Client: How does a binder cover a surface where oily side chains sit among acidic ones, beside a strand with backbone groups to satisfy? My target is Coenzyme PQQ synthesis protein D from Clostridium.

Target sequence: MLGYNTKVCQSKQIDTADLNGDKVMMNLDKGKYFALNSVGSHIWDMMIEEIYVKDLIKILLKEYNVNKKTCESNVLNYLGVLENEELITIK

Starting minibinder: HETLFERVVRLLDEAFEEFKRGESVVSILNPDRPPNRPGKPPLPPPGSLEARLLKLKIAITTQIAVLKKRGASKEEVAEFKRLAEEGLKKVQ

The predicted pose of the binder on its target:
Amino acid sequence: MLGYNTKVCQSKQIDTADLNGDKVMMNLDKGKYFALNSVGSHIWDMMIEEIYVKDLIKILLKEYNVNKKTCESNVLNYLGVLENEELITIK
Amino acid sequence: HETLFERVVRLLDEAFEEFKRGESVVSILNPDRPPNRPGKPPLPPPGSLEARLLKLKIAITTQIAVLKKRGASKEEVAEFKRLAEEGLKKVQ
Repeated sequence: MLGYNTKVCQSKQIDTADLNGDKVMMNLDKGKYFALNSVGSHIWDMMIEEIYVKDLIKILLKEYNVNKKTCESNVLNYLGVLENEELITIK
Repeated sequence: HETLFERVVRLLDEAFEEFKRGESVVSILNPDRPPNRPGKPPLPPPGSLEARLLKLKIAITTQIAVLKKRGASKEEVAEFKRLAEEGLKKVQ
């Protein structure tokens, strides 16, 4: 269950490439392709190694001038979409 | 079984078939709020031919990058690029 105390990490089987600074990604097994914007790509890069969602949010709050509740909602929704597409793993 | 090159070529063909069926080849995943894209051109209207072609080209670019990262030869990459360009001419 995805929450603040969940660890998230990029799935090992996902291939990535850079296209003009944005991440593009491929699930080779499913034949699915994904593209991220700069903010989504930054969050993606933070998950190269396992990280707690709460720690990820703490970093983003220091980096962006954004309301805490807005940041939390946007990050949790985004991570949920990534998990649904099997792009990240959770513990 | 199927080599990496053969598999990616098959996926190229499938991407063209998805395109011909009007399906979205690439999913764009972002945090809930749409980002500003400083220094980048505006995205084409969703669902337009231009937007659909852009997504197809993103998929092909990703496939090329995957081939290179997984050790495909220069000859395999060049052949894949030729196949992709031929397919792009047929759908344009």

Consultant: It has to shield the greasy parts from water while giving partners to any polar groups it buries. All structures and outcomes here come from computational predictions of the interface, not from measurements. Each trial mutates the working design, meaning the best binder so far.

Client: If we swap in K69N, does the binder hold on any differently?

Consultant: Yes, it is predicted to hold better. On the binder's second helix, lysine hydrogen-bonds to the backbone of target T16, whereas asparagine bonds to target D15. The short amide may suit that spot, although binder R7 loses its salt bridge to target D29. K69N enters the working design.

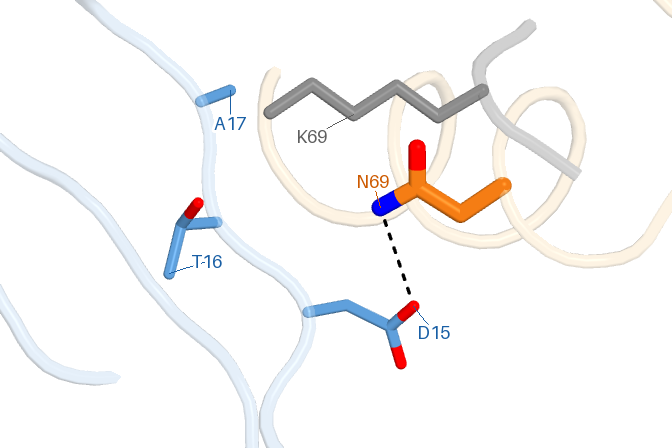
K69N beside target D15, T16 and A17, with the old side chain gray, the new one orange and target residues blue. Only one of the repeated predictions is pictured each time, with dashes for its possible hydrogen bonds; the description keeps to bonds found in a majority of the models.

Client: Does L11H weaken the interaction?

Consultant: No, predicted binding is essentially unaffected. This first-helix leucine only grazes target M26, L28 and Y33. Histidine settles against M26 without apparent benefit, so leucine stays.

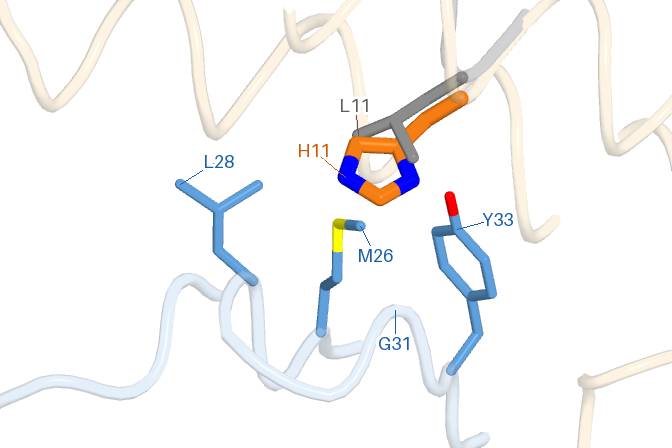
L11H near target M26, L28, G31 and Y33.

Client: Would you keep R70V or drop it?

Consultant: Drop it; predicted binding suffers badly. The second-helix arginine forms a salt bridge with target D15, hydrogen-bonds to the backbone of target Q13 and rests on target L28. Valine lacks both charge and reach, a likely explanation, but the variant cannot be placed reliably on the target.

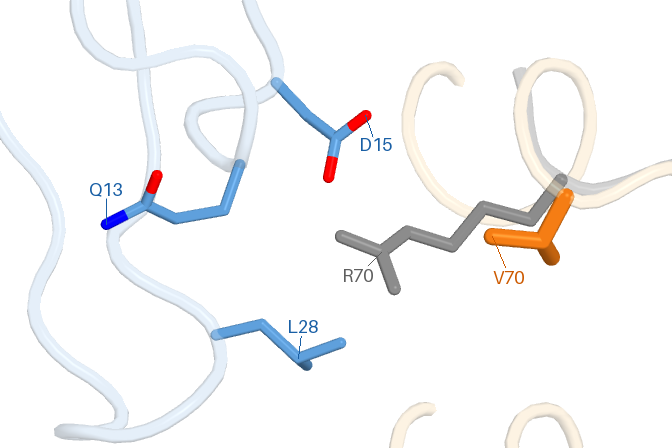
R70V with target Q13, D15 and L28.

Client: Should A59T count as a gain-of-binding variant?

Consultant: No, it is modelled as neutral. Alanine and threonine both lie against target Y33 from the second helix, suggesting room for a small branch. Alanine remains.

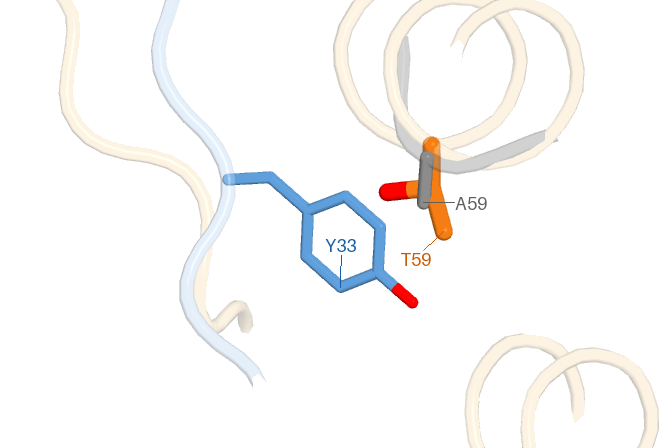
A59T beside target Y33.

Client: Tighter or looser after N30L+I58W?

Consultant: Looser, in the prediction. Binder loop residue N30 hydrogen-bonds to the side chain and backbone of target N37; leucine bonds only through its own backbone and leans on target Y78. On the second helix, tryptophan keeps isoleucine's contacts with target V24 and A35 and adds L19 and D22, while binder V25 loses its backbone pairing with target Y33. Either the missing amide or the extra bulk could be responsible.

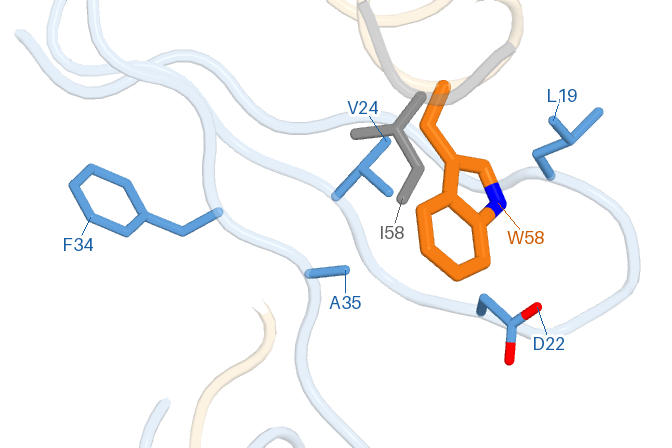
I58W among target L19, D22, V24, F34 and A35.

Client: Does swapping in D32E change the binder's hold?

Consultant: Not really; the computed hold is about the same. The loop aspartate skims target N74 and N77, and glutamate skims target N37 and N74. Neither acid engages firmly, and aspartate stays.

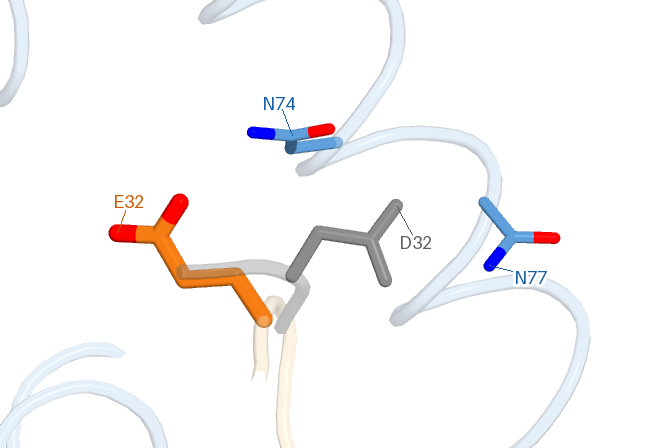
D32E near target N74 and N77.

Client: Does N30D+R37P weaken binding?

Consultant: No, it is expected to stay much as it is. Aspartate, shaped like asparagine, still touches and hydrogen-bonds to target N37. Further along the binder loop, arginine and proline alike only brush target S38. Neither mutation is carried forward.

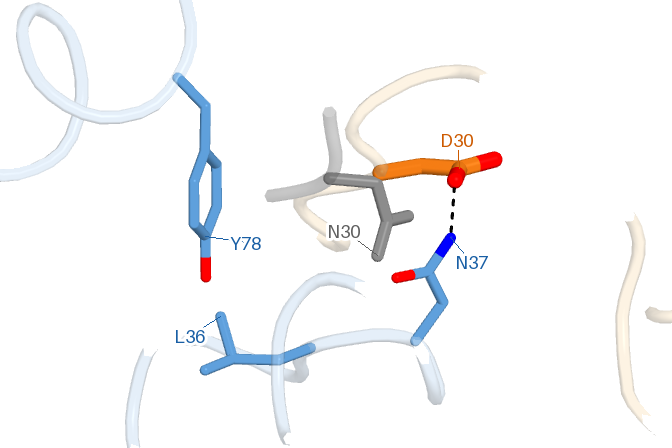
N30D with target L36, N37 and Y78.

Client: Keep or drop N36M+I58R?

Consultant: Drop it; modelled binding falls sharply. Binder loop residue N36 has no steady partner, while methionine reaches target N65. Arginine at 58 retains target V24 and A35, adds target L19 and forms a salt bridge with target D22. Yet binder V25 again separates from target Y33. A large residue at 58 may disturb that pairing, though neither trial isolates it.

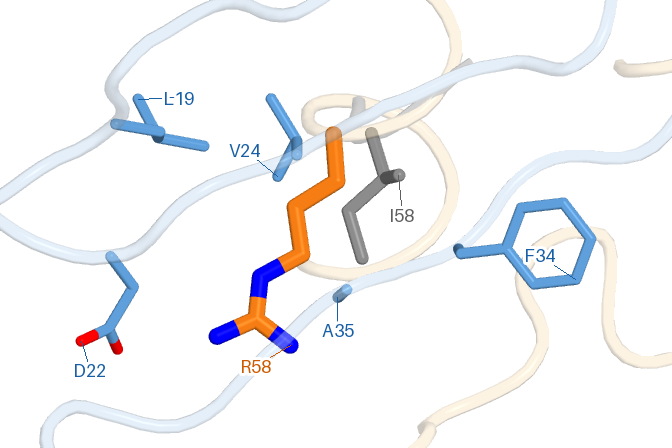
I58R among target L19, D22, V24, F34 and A35.

Client: Is S27R+L29V a gain-of-binding variant?

Consultant: No, it shows a large predicted loss. Both positions lie on the binder strand that pairs with the target's. S27 makes backbone hydrogen bonds with target Y33 and A35; L29 bonds to A35 too, and nestles against target F34 and V81. Arginine might crowd the pairing and valine might fall short of that oily patch, but the variant has no dependable pose to check this against.

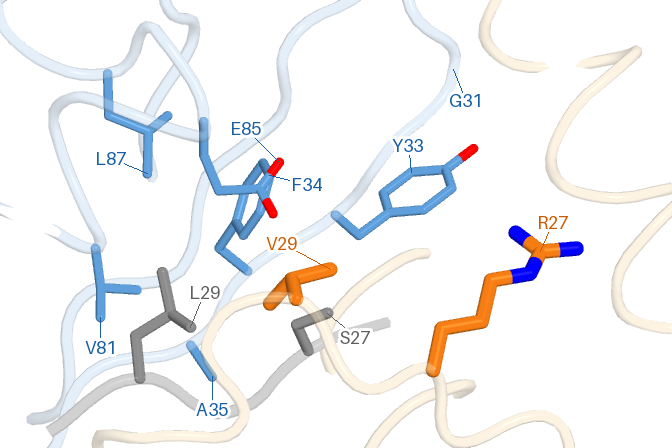
S27R+L29V laid onto the earlier design's pose, near target Y33, F34, A35 and V81.

Client: Tighter or looser with P31F?

Consultant: Tighter, by prediction. The loop proline touches target V39, G40 and Y78. Phenylalanine spreads across target V39, I43, N74, V75 and Y78, and its backbone bonds to target N37. The ring probably fills a largely hydrophobic space between the target's helices. P31F joins K69N in the working design.

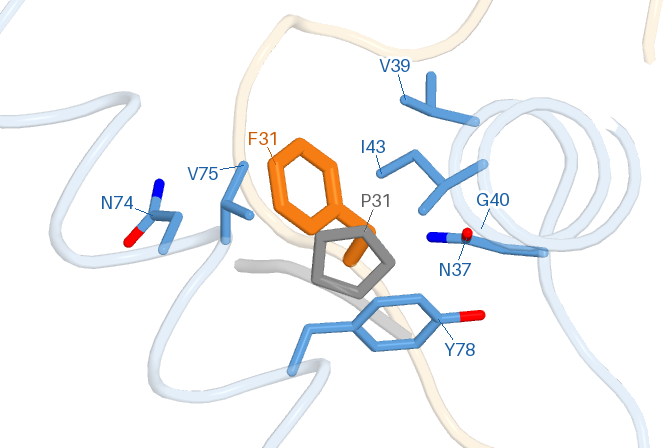
P31F among target N37, V39, G40, I43, N74, V75 and Y78.

Client: With R7T+N69Y, does the binder hold on any differently?

Consultant: Yes, its predicted hold is far weaker. On the first helix, arginine lies against target L28, which threonine hardly reaches. Tyrosine at 69 gives up asparagine's hydrogen bond to target D15. Backbone bonds to target Y33 and N37 also disappear, and the blame cannot be divided between the mutations.

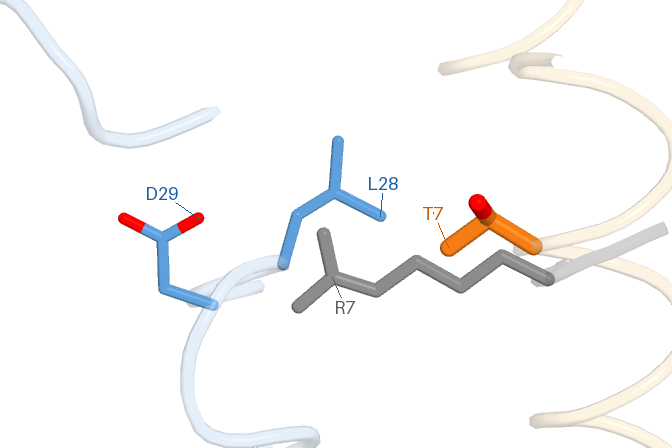
R7T beside target L28 and D29.

Client: Does L54Y weaken the interaction?

Consultant: No, the modelled interaction is essentially unchanged. This second-helix leucine has no lasting target contact. Tyrosine reaches target L19, but binder T62 shifts away from target M26 and Y33, perhaps offsetting the gain. Leucine stays.

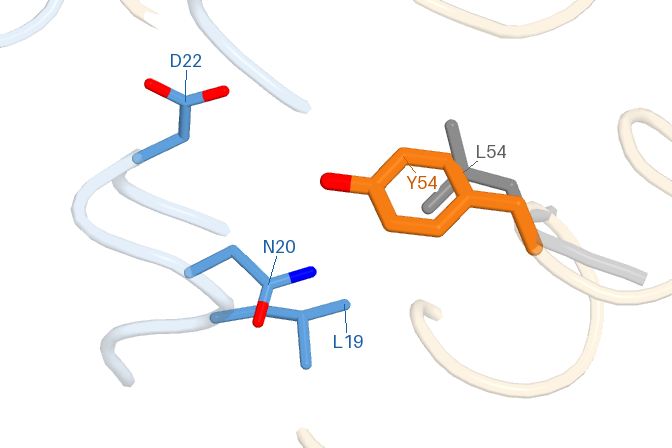
L54Y near target L19, N20 and D22.

Client: Would you keep V66H?

Consultant: No, predicted binding suffers. The binder's second-helix valine fits against target D15, M26 and L28. Histidine gains a hydrogen bond to D15 but loses L28, as do binder R7 and R70. The polar bond seemingly fails to repay the lost hydrophobic contact.

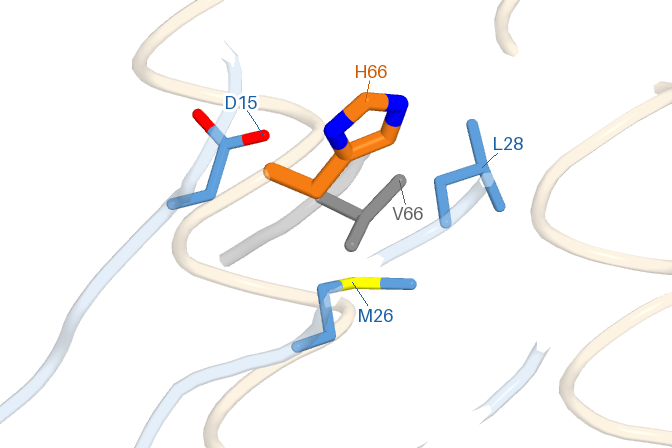
V66H with target D15, M26 and L28.

Client: Should A59L be considered a gain?

Consultant: No, it is computed to lose binding. Leucine touches target Y33 as alanine does, but binder V25 loses both its packing and its backbone bond there. Since threonine is tolerated, this suggests a size limit at 59.

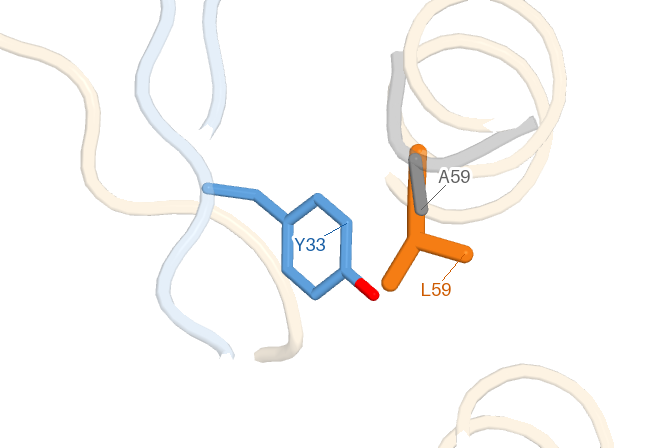
A59L beside target Y33.

Client: Tighter or looser after V25F+K40H?

Consultant: Looser, the prediction says. Just before the binder strand, valine pairs with target Y33, while phenylalanine finds no stable contact. In the loop, histidine loses lysine's salt bridge to target D22 and merely grazes target N37 and S38. Binder S27 also loses its backbone bond to Y33. Either mutation could account for the decline.

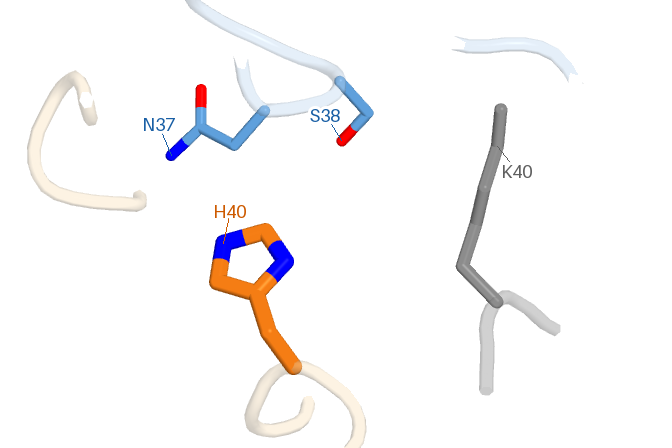
K40H near target N37 and S38, with the old binder laid onto the new pose.

Client: If we swap in L11Y, does the hold change?

Consultant: Not really, as modelled. Tyrosine keeps leucine's contact with target M26, adds target L28 and G31, and bonds to the L28 backbone. Binder R7 meanwhile leaves L28, so one contact may simply replace another. Leucine is retained.

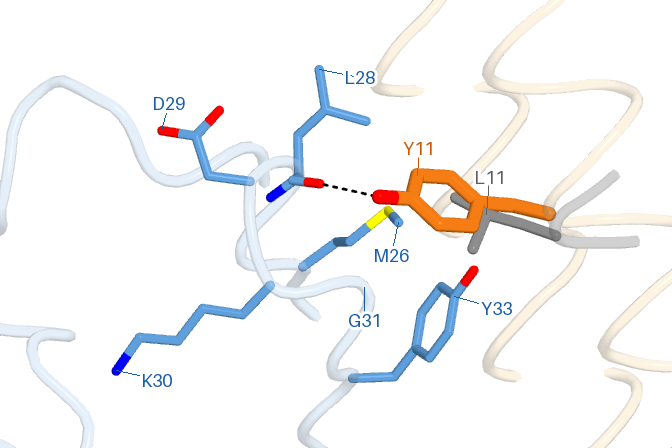
L11Y near target M26, L28, G31 and Y33.

Client: Does L54M weaken binding?

Consultant: No, the prediction is essentially unaffected. Neither side chain touches the target consistently from this helix position, and the working design stands.

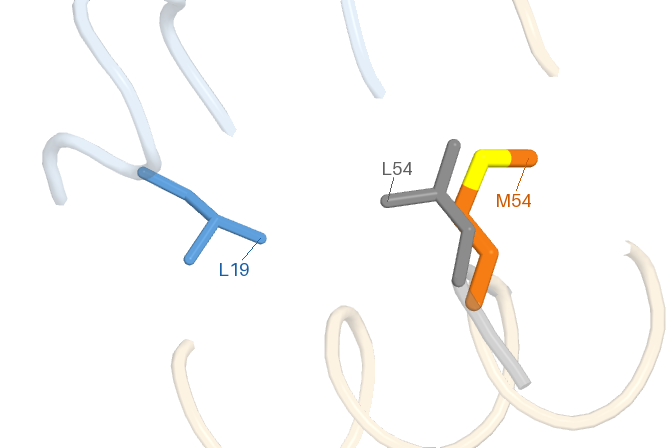
L54M near target L19.

Client: Keep or drop F31P+N69R?

Consultant: Drop it; expected binding declines. Returning to proline surrenders target I43, N74 and V75. Arginine at 69 replaces the hydrogen bond to target D15 with a salt bridge and bonds to the backbone of target K12 and I14. Given the P31F trial, losing the ring is the likely cost, while arginine's own effect is unresolved.

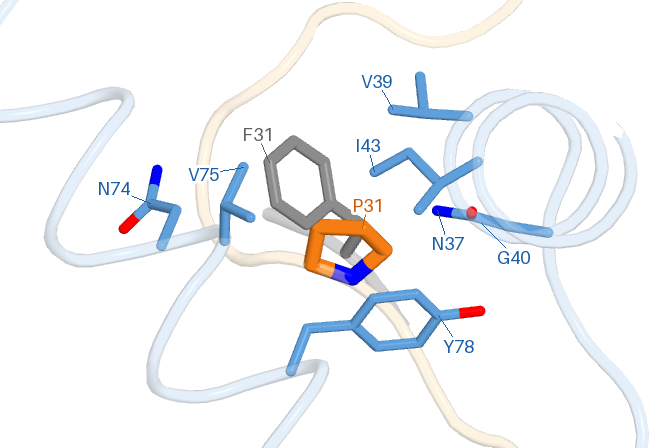
F31P among target N37, V39, G40, I43, N74, V75 and Y78.

Client: Is V25E+T62A a gain-of-binding variant?

Consultant: Yes, it gains predicted binding. Glutamate preserves valine's backbone bond and packing with target Y33. On the second helix, alanine keeps Y33 but sheds threonine's contacts with target M25 and M26, while binder T61 meets target V24. These contacts do not clearly explain the gain, and neither mutation can take sole credit. Both enter the working design.

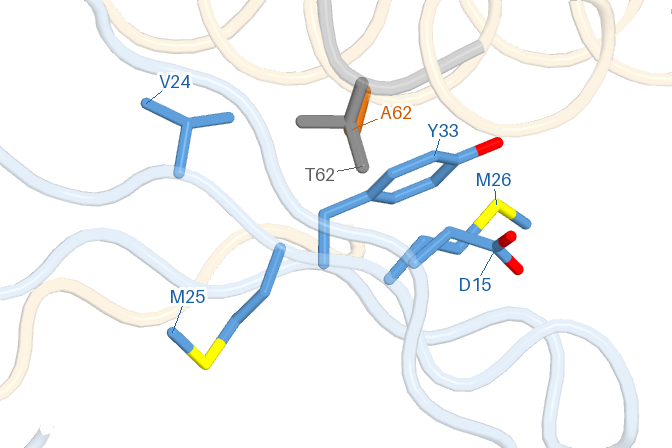
T62A with target D15, V24, M25, M26 and Y33.

Client: Which design comes out best overall?

Consultant: The one carrying V25E+P31F+T62A+K69N. It is predicted to bind far better than the start, with a confidently modelled interface.

Final sequence: HETLFERVVRLLDEAFEEFKRGESEVSILNFDRPPNRPGKPPLPPPGSLEARLLKLKIAITAQIAVLKNRGASKEEVAEFKRLAEEGLKKVQ

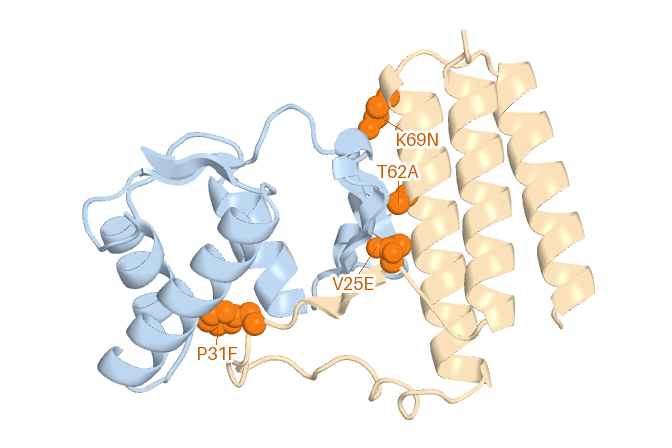
The whole final complex, with the target pale blue, the binder pale orange and side chains that differ from the start as orange spheres.

Client: What does this target want from a binder?

Consultant: The predictions favor backbone pairing from binder E25, S27 and L29 to target Y33 and A35, with the leucine covering target F34 and V81. They favor an aromatic ring at binder 31, lying among target V39, I43, V75 and Y78. Along the binder's second helix, they prefer compact side chains against the target's sheet: isoleucine at 58, something small at 59, valine at 66, and alanine at 62, at least alongside E25. Polar partners complete that face, with binder Q63 bonding to target Y33, and binder N69 and R70 engaging target D15.

They disfavor replacing R70 with valine, putting histidine at 66, and adding bulk that unsettles the pairing at target Y33. Binder positions 11, 32 and 54 tolerate the substitutions tried without benefit, so extra contacts alone are a poor guide to predicted binding.